A histidine at the start of a helix is the landmark of this site: it presents a ring that can stack, hydrogen-bond and carry charge, and a second histidine sits right before it. The target is an acyl-CoA thioesterase from Flavobacteriales, a type of enzyme that cuts the thioester bond of acyl-CoA molecules. The binder is a minibinder of 83 residues. Every structure and every outcome described here comes from a prediction model; nothing has been measured at the bench.

Target sequence: MKSRQSGIFVRWSAFALYPRIMVHKYEMRVRYSDTDQMQRLHHAAYVEYLEVVRIEFLRALGFSYSRLEQSGYLLPVNTLQVKYHRGVEYDEVLSFDTRVKVNSEIRLTFASEIHAADALVATATVELACIDSVRHRPCRLPEDLLHALQKASTEVE
Starting binder sequence: GKSLEERKREIVEKYRKEDPNSPIYIIAKFLLLGNPEGKEKYEVTFSKENFEKYGEKLLKDVEDDKELKKFAEDKFKKFSRIF

Co-folded model of the target and the binder:
Amino acid sequence: MKSRQSGIFVRWSAFALYPRIMVHKYEMRVRYSDTDQMQRLHHAAYVEYLEVVRIEFLRALGFSYSRLEQSGYLLPVNTLQVKYHRGVEYDEVLSFDTRVKVNSEIRLTFASEIHAADALVATATVELACIDSVRHRPCRLPEDLLHALQKASTEVE
Amino acid sequence: GKSLEERKREIVEKYRKEDPNSPIYIIAKFLLLGNPEGKEKYEVTFSKENFEKYGEKLLKDVEDDKELKKFAEDKFKKFSRIF
Repeated sequence: MKSRQSGIFVRWSAFALYPRIMVHKYEMRVRYSDTDQMQRLHHAAYVEYLEVVRIEFLRALGFSYSRLEQSGYLLPVNTLQVKYHRGVEYDEVLSFDTRVKVNSEIRLTFASEIHAADALVATATVELACIDSVRHRPCRLPEDLLHALQKASTEVE
Repeated sequence: GKSLEERKREIVEKYRKEDPNSPIYIIAKFLLLGNPEGKEKYEVTFSKENFEKYGEKLLKDVEDDKELKKFAEDKFKKFSRIF
């Protein structure tokens, strides 16, 4: 069943099974405010788009970022990698195919393949580390979230 | 004079000439440039620590160019909230 549209530019968000892994699918449209004077999507805008994708990935698993934060858990980015293949312009639709890897009880990695008009335009890897919002120190992911991520992960048996 | 786009390219090229593998070049390229128009493929990889340190250095290096600083600062602030 189609997930409900969330956010301003979302048309479709859903998980699909692809060789024994769950792939979250998400679409969003490039906003004019995220482009430069040549109407090309700015590199840093990918950071914000990828954050939306991660938030919606977790929401599709039944977890709200805001509730996690209210419970004292933050998931800041520790390392970012983006490989750019082709420029993207205002009003193009980006399709994100995203998988999660649970690196440990503290660290997880989202890997996305990003397409526009069925052509690969970028790939990205975002490593997050769970931290305690009070002490700002590494902490274990909440057990229910860790379990859900492991079920969705390519690296969990 | 020079357009904002030209000034972005100039500062990025300055860092590239100094050291094309430096964190300041990688961070400046990431914060200031748009996507390539399909002619060049490239990759950026950076840690939270390098982002914070060299984002701040970029802002200082362009402090006399108000328009470029504003652009860089807006991007730096947006990304910083995620770390």

The landmark is target His43, and its neighbour is His42. Around them lie a loop with Asp36, Gln37, Arg40 and Leu41, a helix with Ala44, Val47, Glu48 and Glu51, and a strand running from Asn78 to Tyr84. The starting binder lays its own first strand, residues 42 to 47, along that target strand. Its second and fourth helices face the target helix, and its loop from residue 33 to 41 passes beside His43. Each round edits the running best design, called the template here.

The first round combines F79Y + F83A, and predicted binding is about unchanged, so the template stays. Binder Phe79, in the fourth helix, packs on target Val47; Tyr79 reaches Ala44 and Ala45 as well. Binder Phe83, at the chain's end, packs on target Val77, which Ala83 hardly meets. The wider contact at 79 may offset the loss at 83, but the pair cannot be separated.

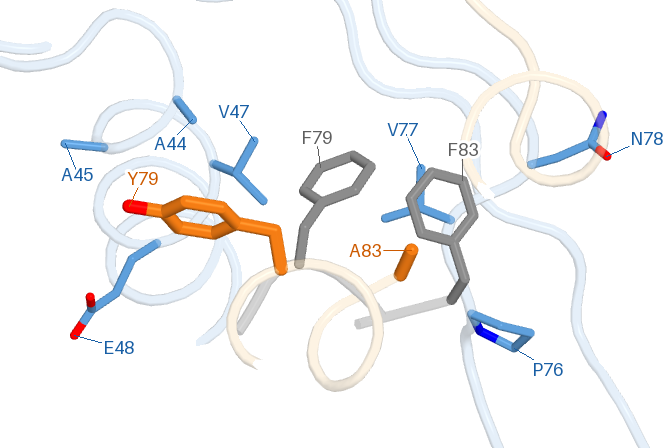
The edits F79Y and F83A near target residues Ala44, Val47 and Val77, with the old side chains in gray, the new ones in orange and the target's residues in blue. These views use one predicted model apiece and draw its polar contacts as dashes; the description keeps to bonds found in a majority of the models.

The next round tries E37I + K48R, which ranks level with the template and is not kept. Binder Glu37, in the loop, only grazes target Met38 and Arg40, while Ile37 packs against Arg40. Position 48 pairs with target Asn78 through its backbone, and Arg48 keeps that pairing, as might be expected when the side chain is not involved. Elsewhere, binder Glu43 loses its hydrogen bond to target Gln81.

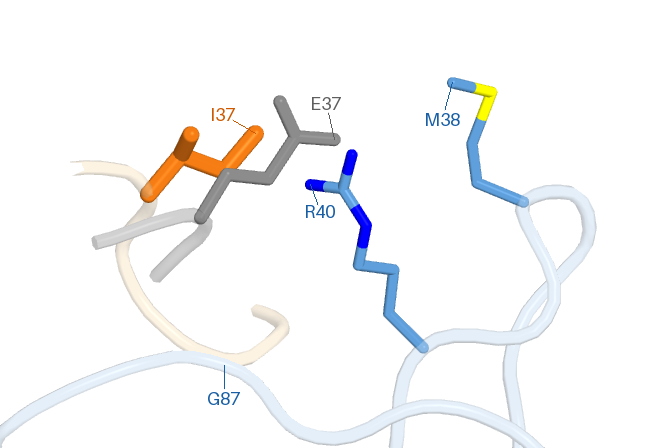
The edit E37I beside target residues Met38, Arg40 and Gly87.

V44K + R81N + I82N follows, and it is a far poorer predicted binder; the template stands. Before the edits, binder Val44 pairs with target Val82 and packs on Tyr84, Arg81 forms a salt bridge with Glu51, and Ile82 packs on Val47, Glu51 and Val77. Afterward the model cannot place these residues with confidence, so there are no new contacts to read. A likely reason is that polar or charged groups replace nonpolar ones at 44 and 82, though the share of each edit is unknown.

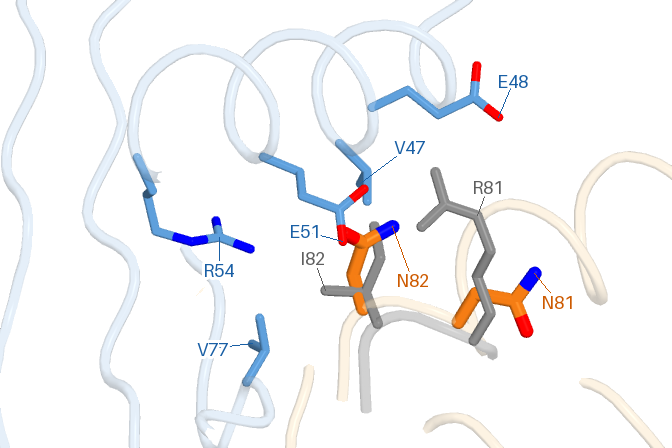
The edits R81N and I82N, laid onto the earlier design's pose, near target residues Val47, Glu51 and Val77.

A single edit comes next, G34A, and it is predicted to strengthen binding. It enters the template. Binder Gly34 sits in the loop, where its backbone hydrogen-bonds to target His43. With Ala34 that bond is no longer seen, but the residue packs on Asp36 and Arg40. The small methyl group probably helps by giving this position a side chain with which to touch the target.

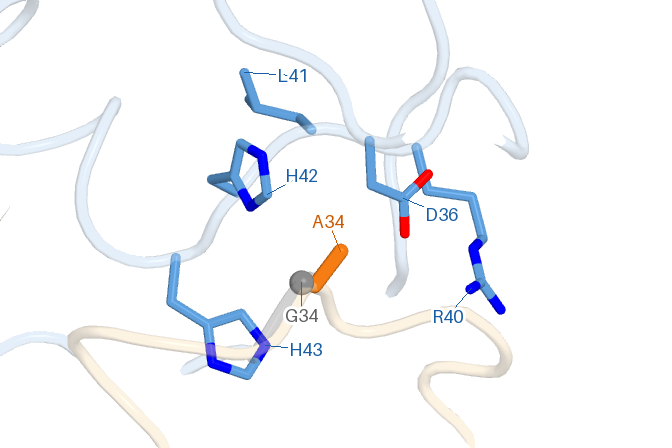
The edit G34A beside target residues Asp36, Arg40 and His43.

E5Y, also alone, leaves predicted binding much as it was and is set aside. Glu5, in the binder's first helix, lies near target Asp36, and two negative charges repel. Tyr5 removes that clash of charge and packs on Gln37 and Met38. The contacts look improved, yet the ranking does not move, and nothing in them explains why.

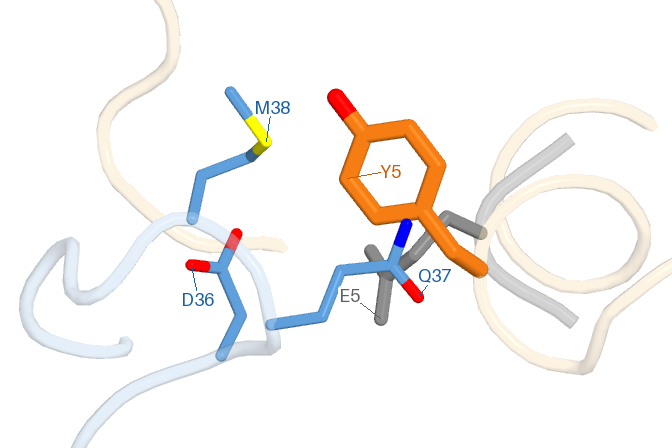
The edit E5Y beside target residues Asp36, Gln37 and Met38.

The round with A34M + K41S + T45V ranks lower, and the template is retained. Met34 packs on target Asp36 and His42 in place of Asp36 and Arg40, and its backbone bonds to His43. Ser41 packs on His85, where Lys41 only brushed Tyr84. Val45 still packs on Gln81 but gives up the hydrogen bond that Thr45 made there. Valine's side chain cannot form such a bond, which may contribute, but the three edits are not told apart.

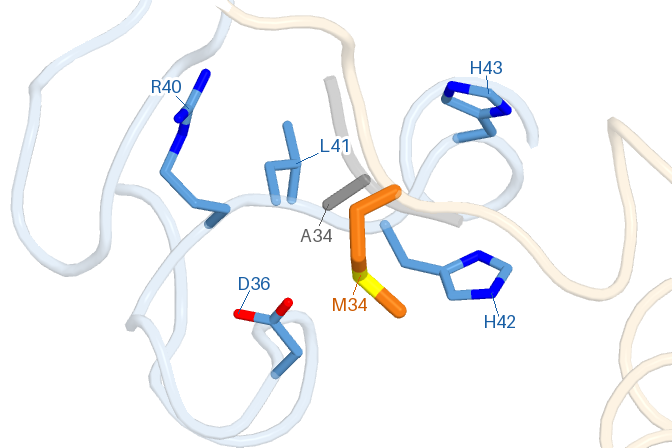
The edit A34M beside target residues Asp36, Arg40, His42 and His43.

P36G + Y42F is predicted to stabilize the complex by a large margin, and both edits join the template. Binder residue 36 makes only slight contact with the target before and after. Phe42, at the start of the strand, keeps everything Tyr42 had: packing on target His43 and Tyr84, and backbone pairing with Tyr84. The tyrosine's hydroxyl made no hydrogen bond to the target in the template, so losing it probably costs little. Binder Lys29 now packs on His43, while Phe71 leaves His42. These contacts do not account for so large a gain, nor show which edit earns it.

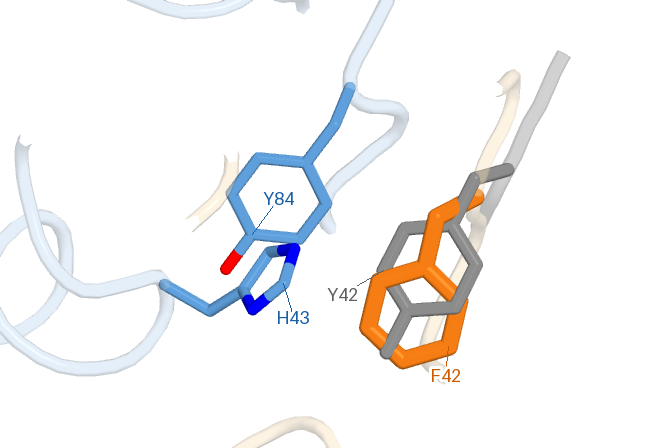
The edit Y42F beside target residues His43 and Tyr84.

With E5Y + N35Y, predicted binding holds steady, and neither edit is adopted. Tyr5 again escapes the like charge of target Asp36 and packs on Gln37. In the loop, Asn35 packs on His43, Tyr84 and Gly87, and its side chain bonds to the backbone of Arg86. Tyr35 loses that bond but spreads over His85 and Arg86 too. A broader aromatic contact may simply be paying for a lost polar one.

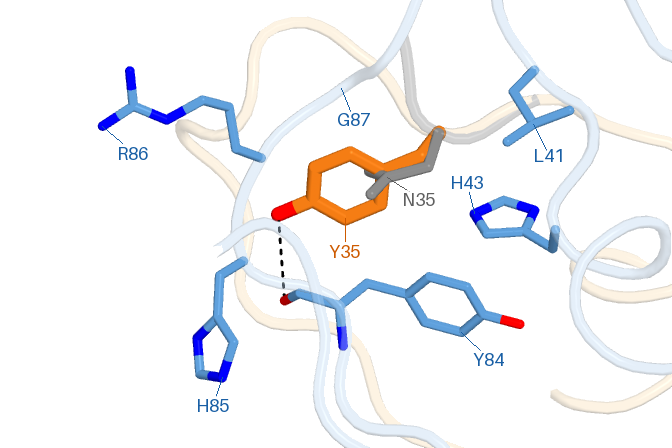
The edit N35Y beside target residues His43, Tyr84, His85 and Arg86.

L33G + A34G is predicted to weaken binding, and the template is unchanged. Leu33 meets target His43 through its backbone alone; Gly33 retains only part of that bonding. Gly34 loses the packing on Asp36 and Arg40 that Ala34 provided. This agrees with the earlier gain from alanine at 34, and lost side-chain contact there is a plausible reason, but position 33 changes at the same time.

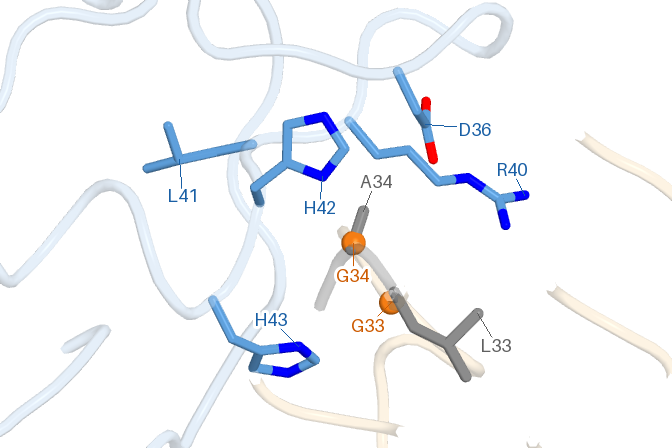
The edits L33G and A34G beside target residues Asp36, Arg40 and His43.

The trio N35Y + T45N + K78R brings no real change in rank, so it is not carried forward. Tyr35 again covers target His85 and Arg86, this time with a side-chain hydrogen bond to the backbone of His85. Asn45 loses Thr45's bond to Gln81. In the fourth helix, Lys78 has a salt bridge with Glu48; Arg78 keeps it and adds one with Asp34, though it also comes near the like charge of Arg31. Gains and losses may cancel.

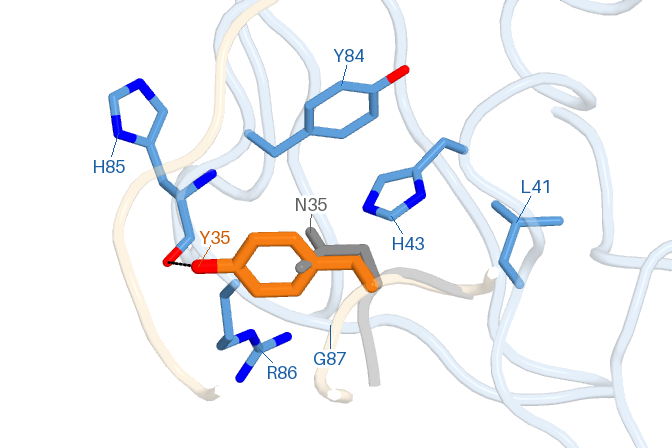
The edit N35Y beside target residues Leu41, His43, His85 and Arg86.

F30L stands alone in its round, and predicted binding is far weaker; the template remains. Phe30, in the binder's second helix, packs on target His43, Ala44 and Val47. Leu30 holds only His43, although the backbone bond with Ala44 survives. Leucine is smaller and lacks the aromatic ring, so it probably fills this spot less well. Nearby, binder Lys29, Val44 and Phe79 each lose a contact too.

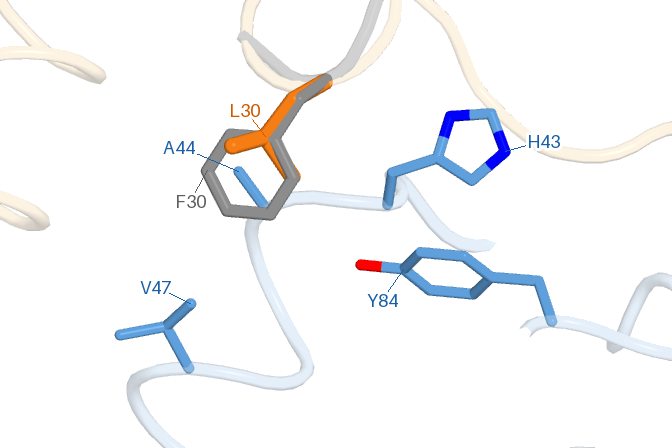
The edit F30L beside target residues His43, Ala44 and Val47.

N35Y + T45N + S47T ranks about even with the template and is dropped. Tyr35 and Asn45 behave as they did together before: wider packing at 35, and a lost hydrogen bond to target Gln81 at 45. Thr47, like Ser47, makes only faint contact with the target strand, so this edit offers little to weigh.

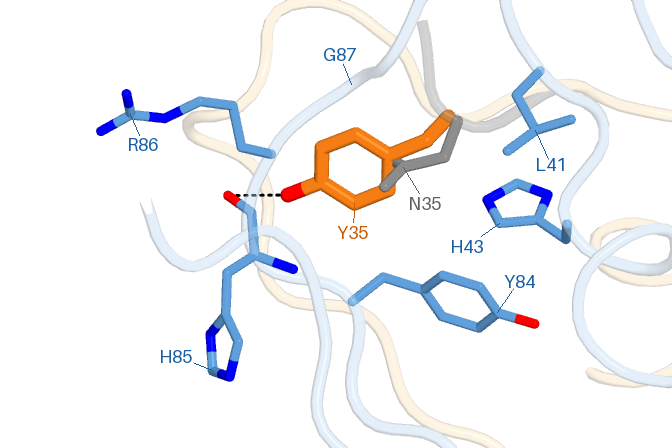
The edit N35Y beside target residues Tyr84, His85, Arg86 and Gly87.

F30A + A34Y + F83I is a much poorer predicted binder, and the template holds. Ala30 only skims target His43 and Ala44 and no longer reaches Val47. Tyr34 still packs on Asp36 and Arg40, and Ile83 still packs on Val77. The loss of bulk at 30 is the likeliest cause, in line with leucine's result there, but this round does not isolate it.

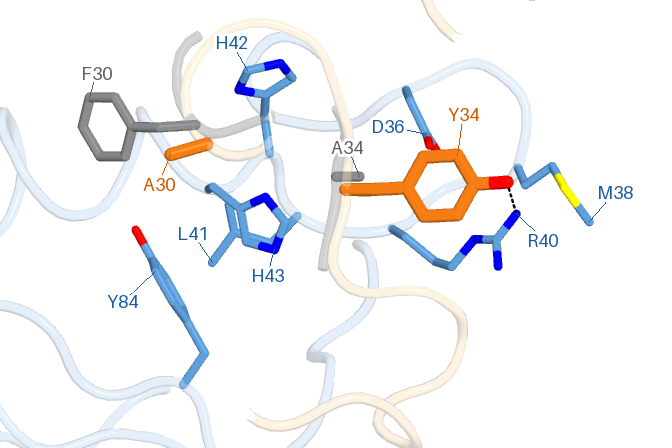
The edits F30A and A34Y near target residues Asp36, Arg40, His43 and Ala44.

N35Y + K78R + F79I ranks higher, and all of it enters the template. Tyr35 packs on target His43, Tyr84, His85 and Arg86 without a side-chain hydrogen bond. Arg78 keeps the salt bridge with Glu48 and now packs on it. Ile79 holds Ala44 and Val47, as Phe79 did, and adds Glu48. Binder Phe46 also gains packing on Leu80, and Phe71 and Lys75 on His42. More nonpolar contact may be the reason, but the credit belongs to the set.

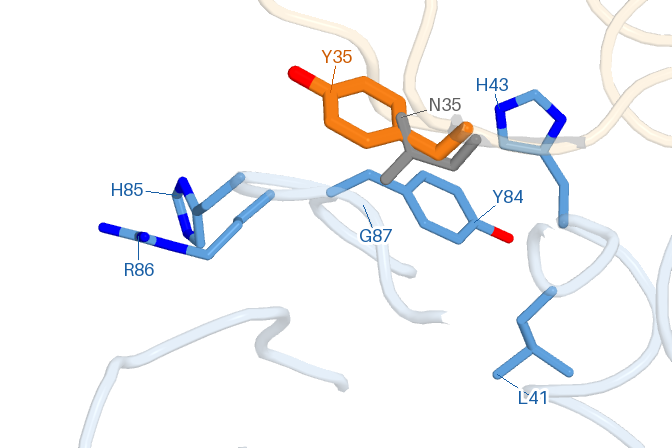
The edit N35Y beside target residues His43, Tyr84, His85 and Arg86.

A34L + V44L + F46L is predicted to destabilize the complex severely, leaving the template as it was. Leu34 touches more of the target loop, including Met38 and His42. Leu44 keeps its pairing with Val82 but no longer packs on it, and Leu46 keeps its pairing with Leu80 but loses the packing Phe46 had. Poorer side-chain fit along the strand may be to blame, though no single edit is isolated.

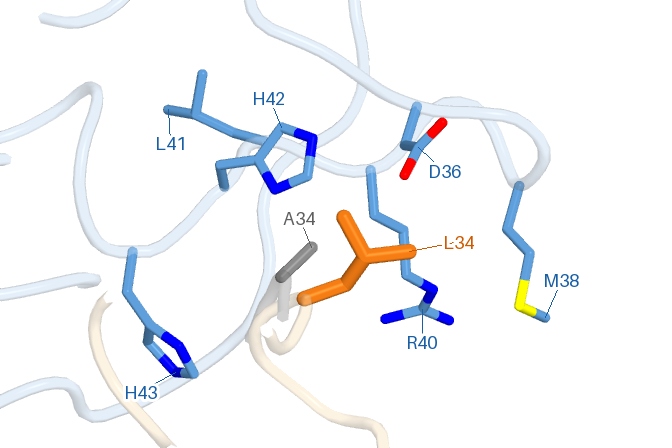
The edit A34L beside target residues Asp36, Met38, Arg40 and His42.

L33T + F46V + R78N comes out roughly equal to the template and is not adopted. Thr33 keeps the backbone bonds to target His43 and adds one from its side chain. Val46 still pairs with Leu80 and packs on it. Asn78 gives up the salt bridge with Glu48, but also the nearness to Arg31's like charge. These opposing changes may balance.

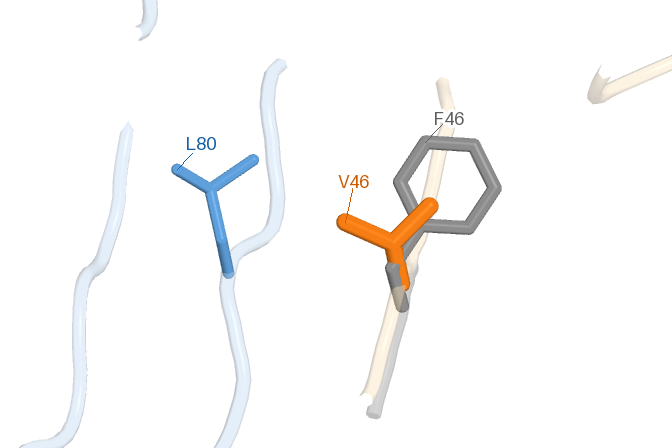
The edit F46V beside target residue Leu80.

The best design is therefore the template that carries G34A, P36G, Y42F, N35Y, K78R and F79I. It is a far better predicted binder than the start.

Final binder sequence: GKSLEERKREIVEKYRKEDPNSPIYIIAKFLLLAYGEGKEKFEVTFSKENFEKYGEKLLKDVEDDKELKKFAEDKFKRISRIF

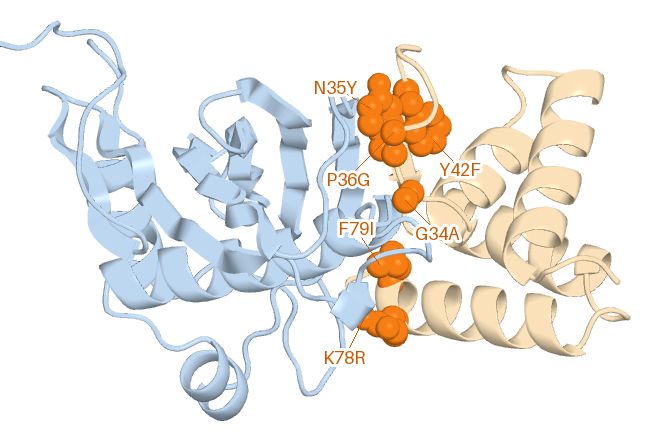
The whole final complex, with the target in pale blue, the binder in pale orange and the side chains that differ from the start as orange spheres.

What the predictions favor is a binder that covers target His43 and the nonpolar helix face behind it, while pairing with the neighbouring strand. Position 30 carries the clearest demand: phenylalanine, since leucine alone costs a great deal. Position 34 favors alanine over glycine; larger side chains there appear only in losing sets, so their own effect stays open. Position 42 accepts phenylalanine, which stacks on His43 and Tyr84. Position 35 tolerates tyrosine, and 79 takes isoleucine against Ala44 and Val47, though their benefit is seen only in company.

Along the strand, positions 44 and 46 suit nonpolar side chains, with valine at 44 and phenylalanine or valine at 46. Threonine at 45 can bond to Gln81. In the last helix, Ile82 meets Val47 and Val77, and a positive residue at 78 can pair with Glu48, though losing it in a mixed set changes little. The predictions advise against shrinking residue 30 and, more tentatively, against putting polar or charged groups at 44, 81 and 82 together, or leucines at 34, 44 and 46 together. Relieving the like charge between Glu5 and Asp36 looks sensible, but brings no predicted gain.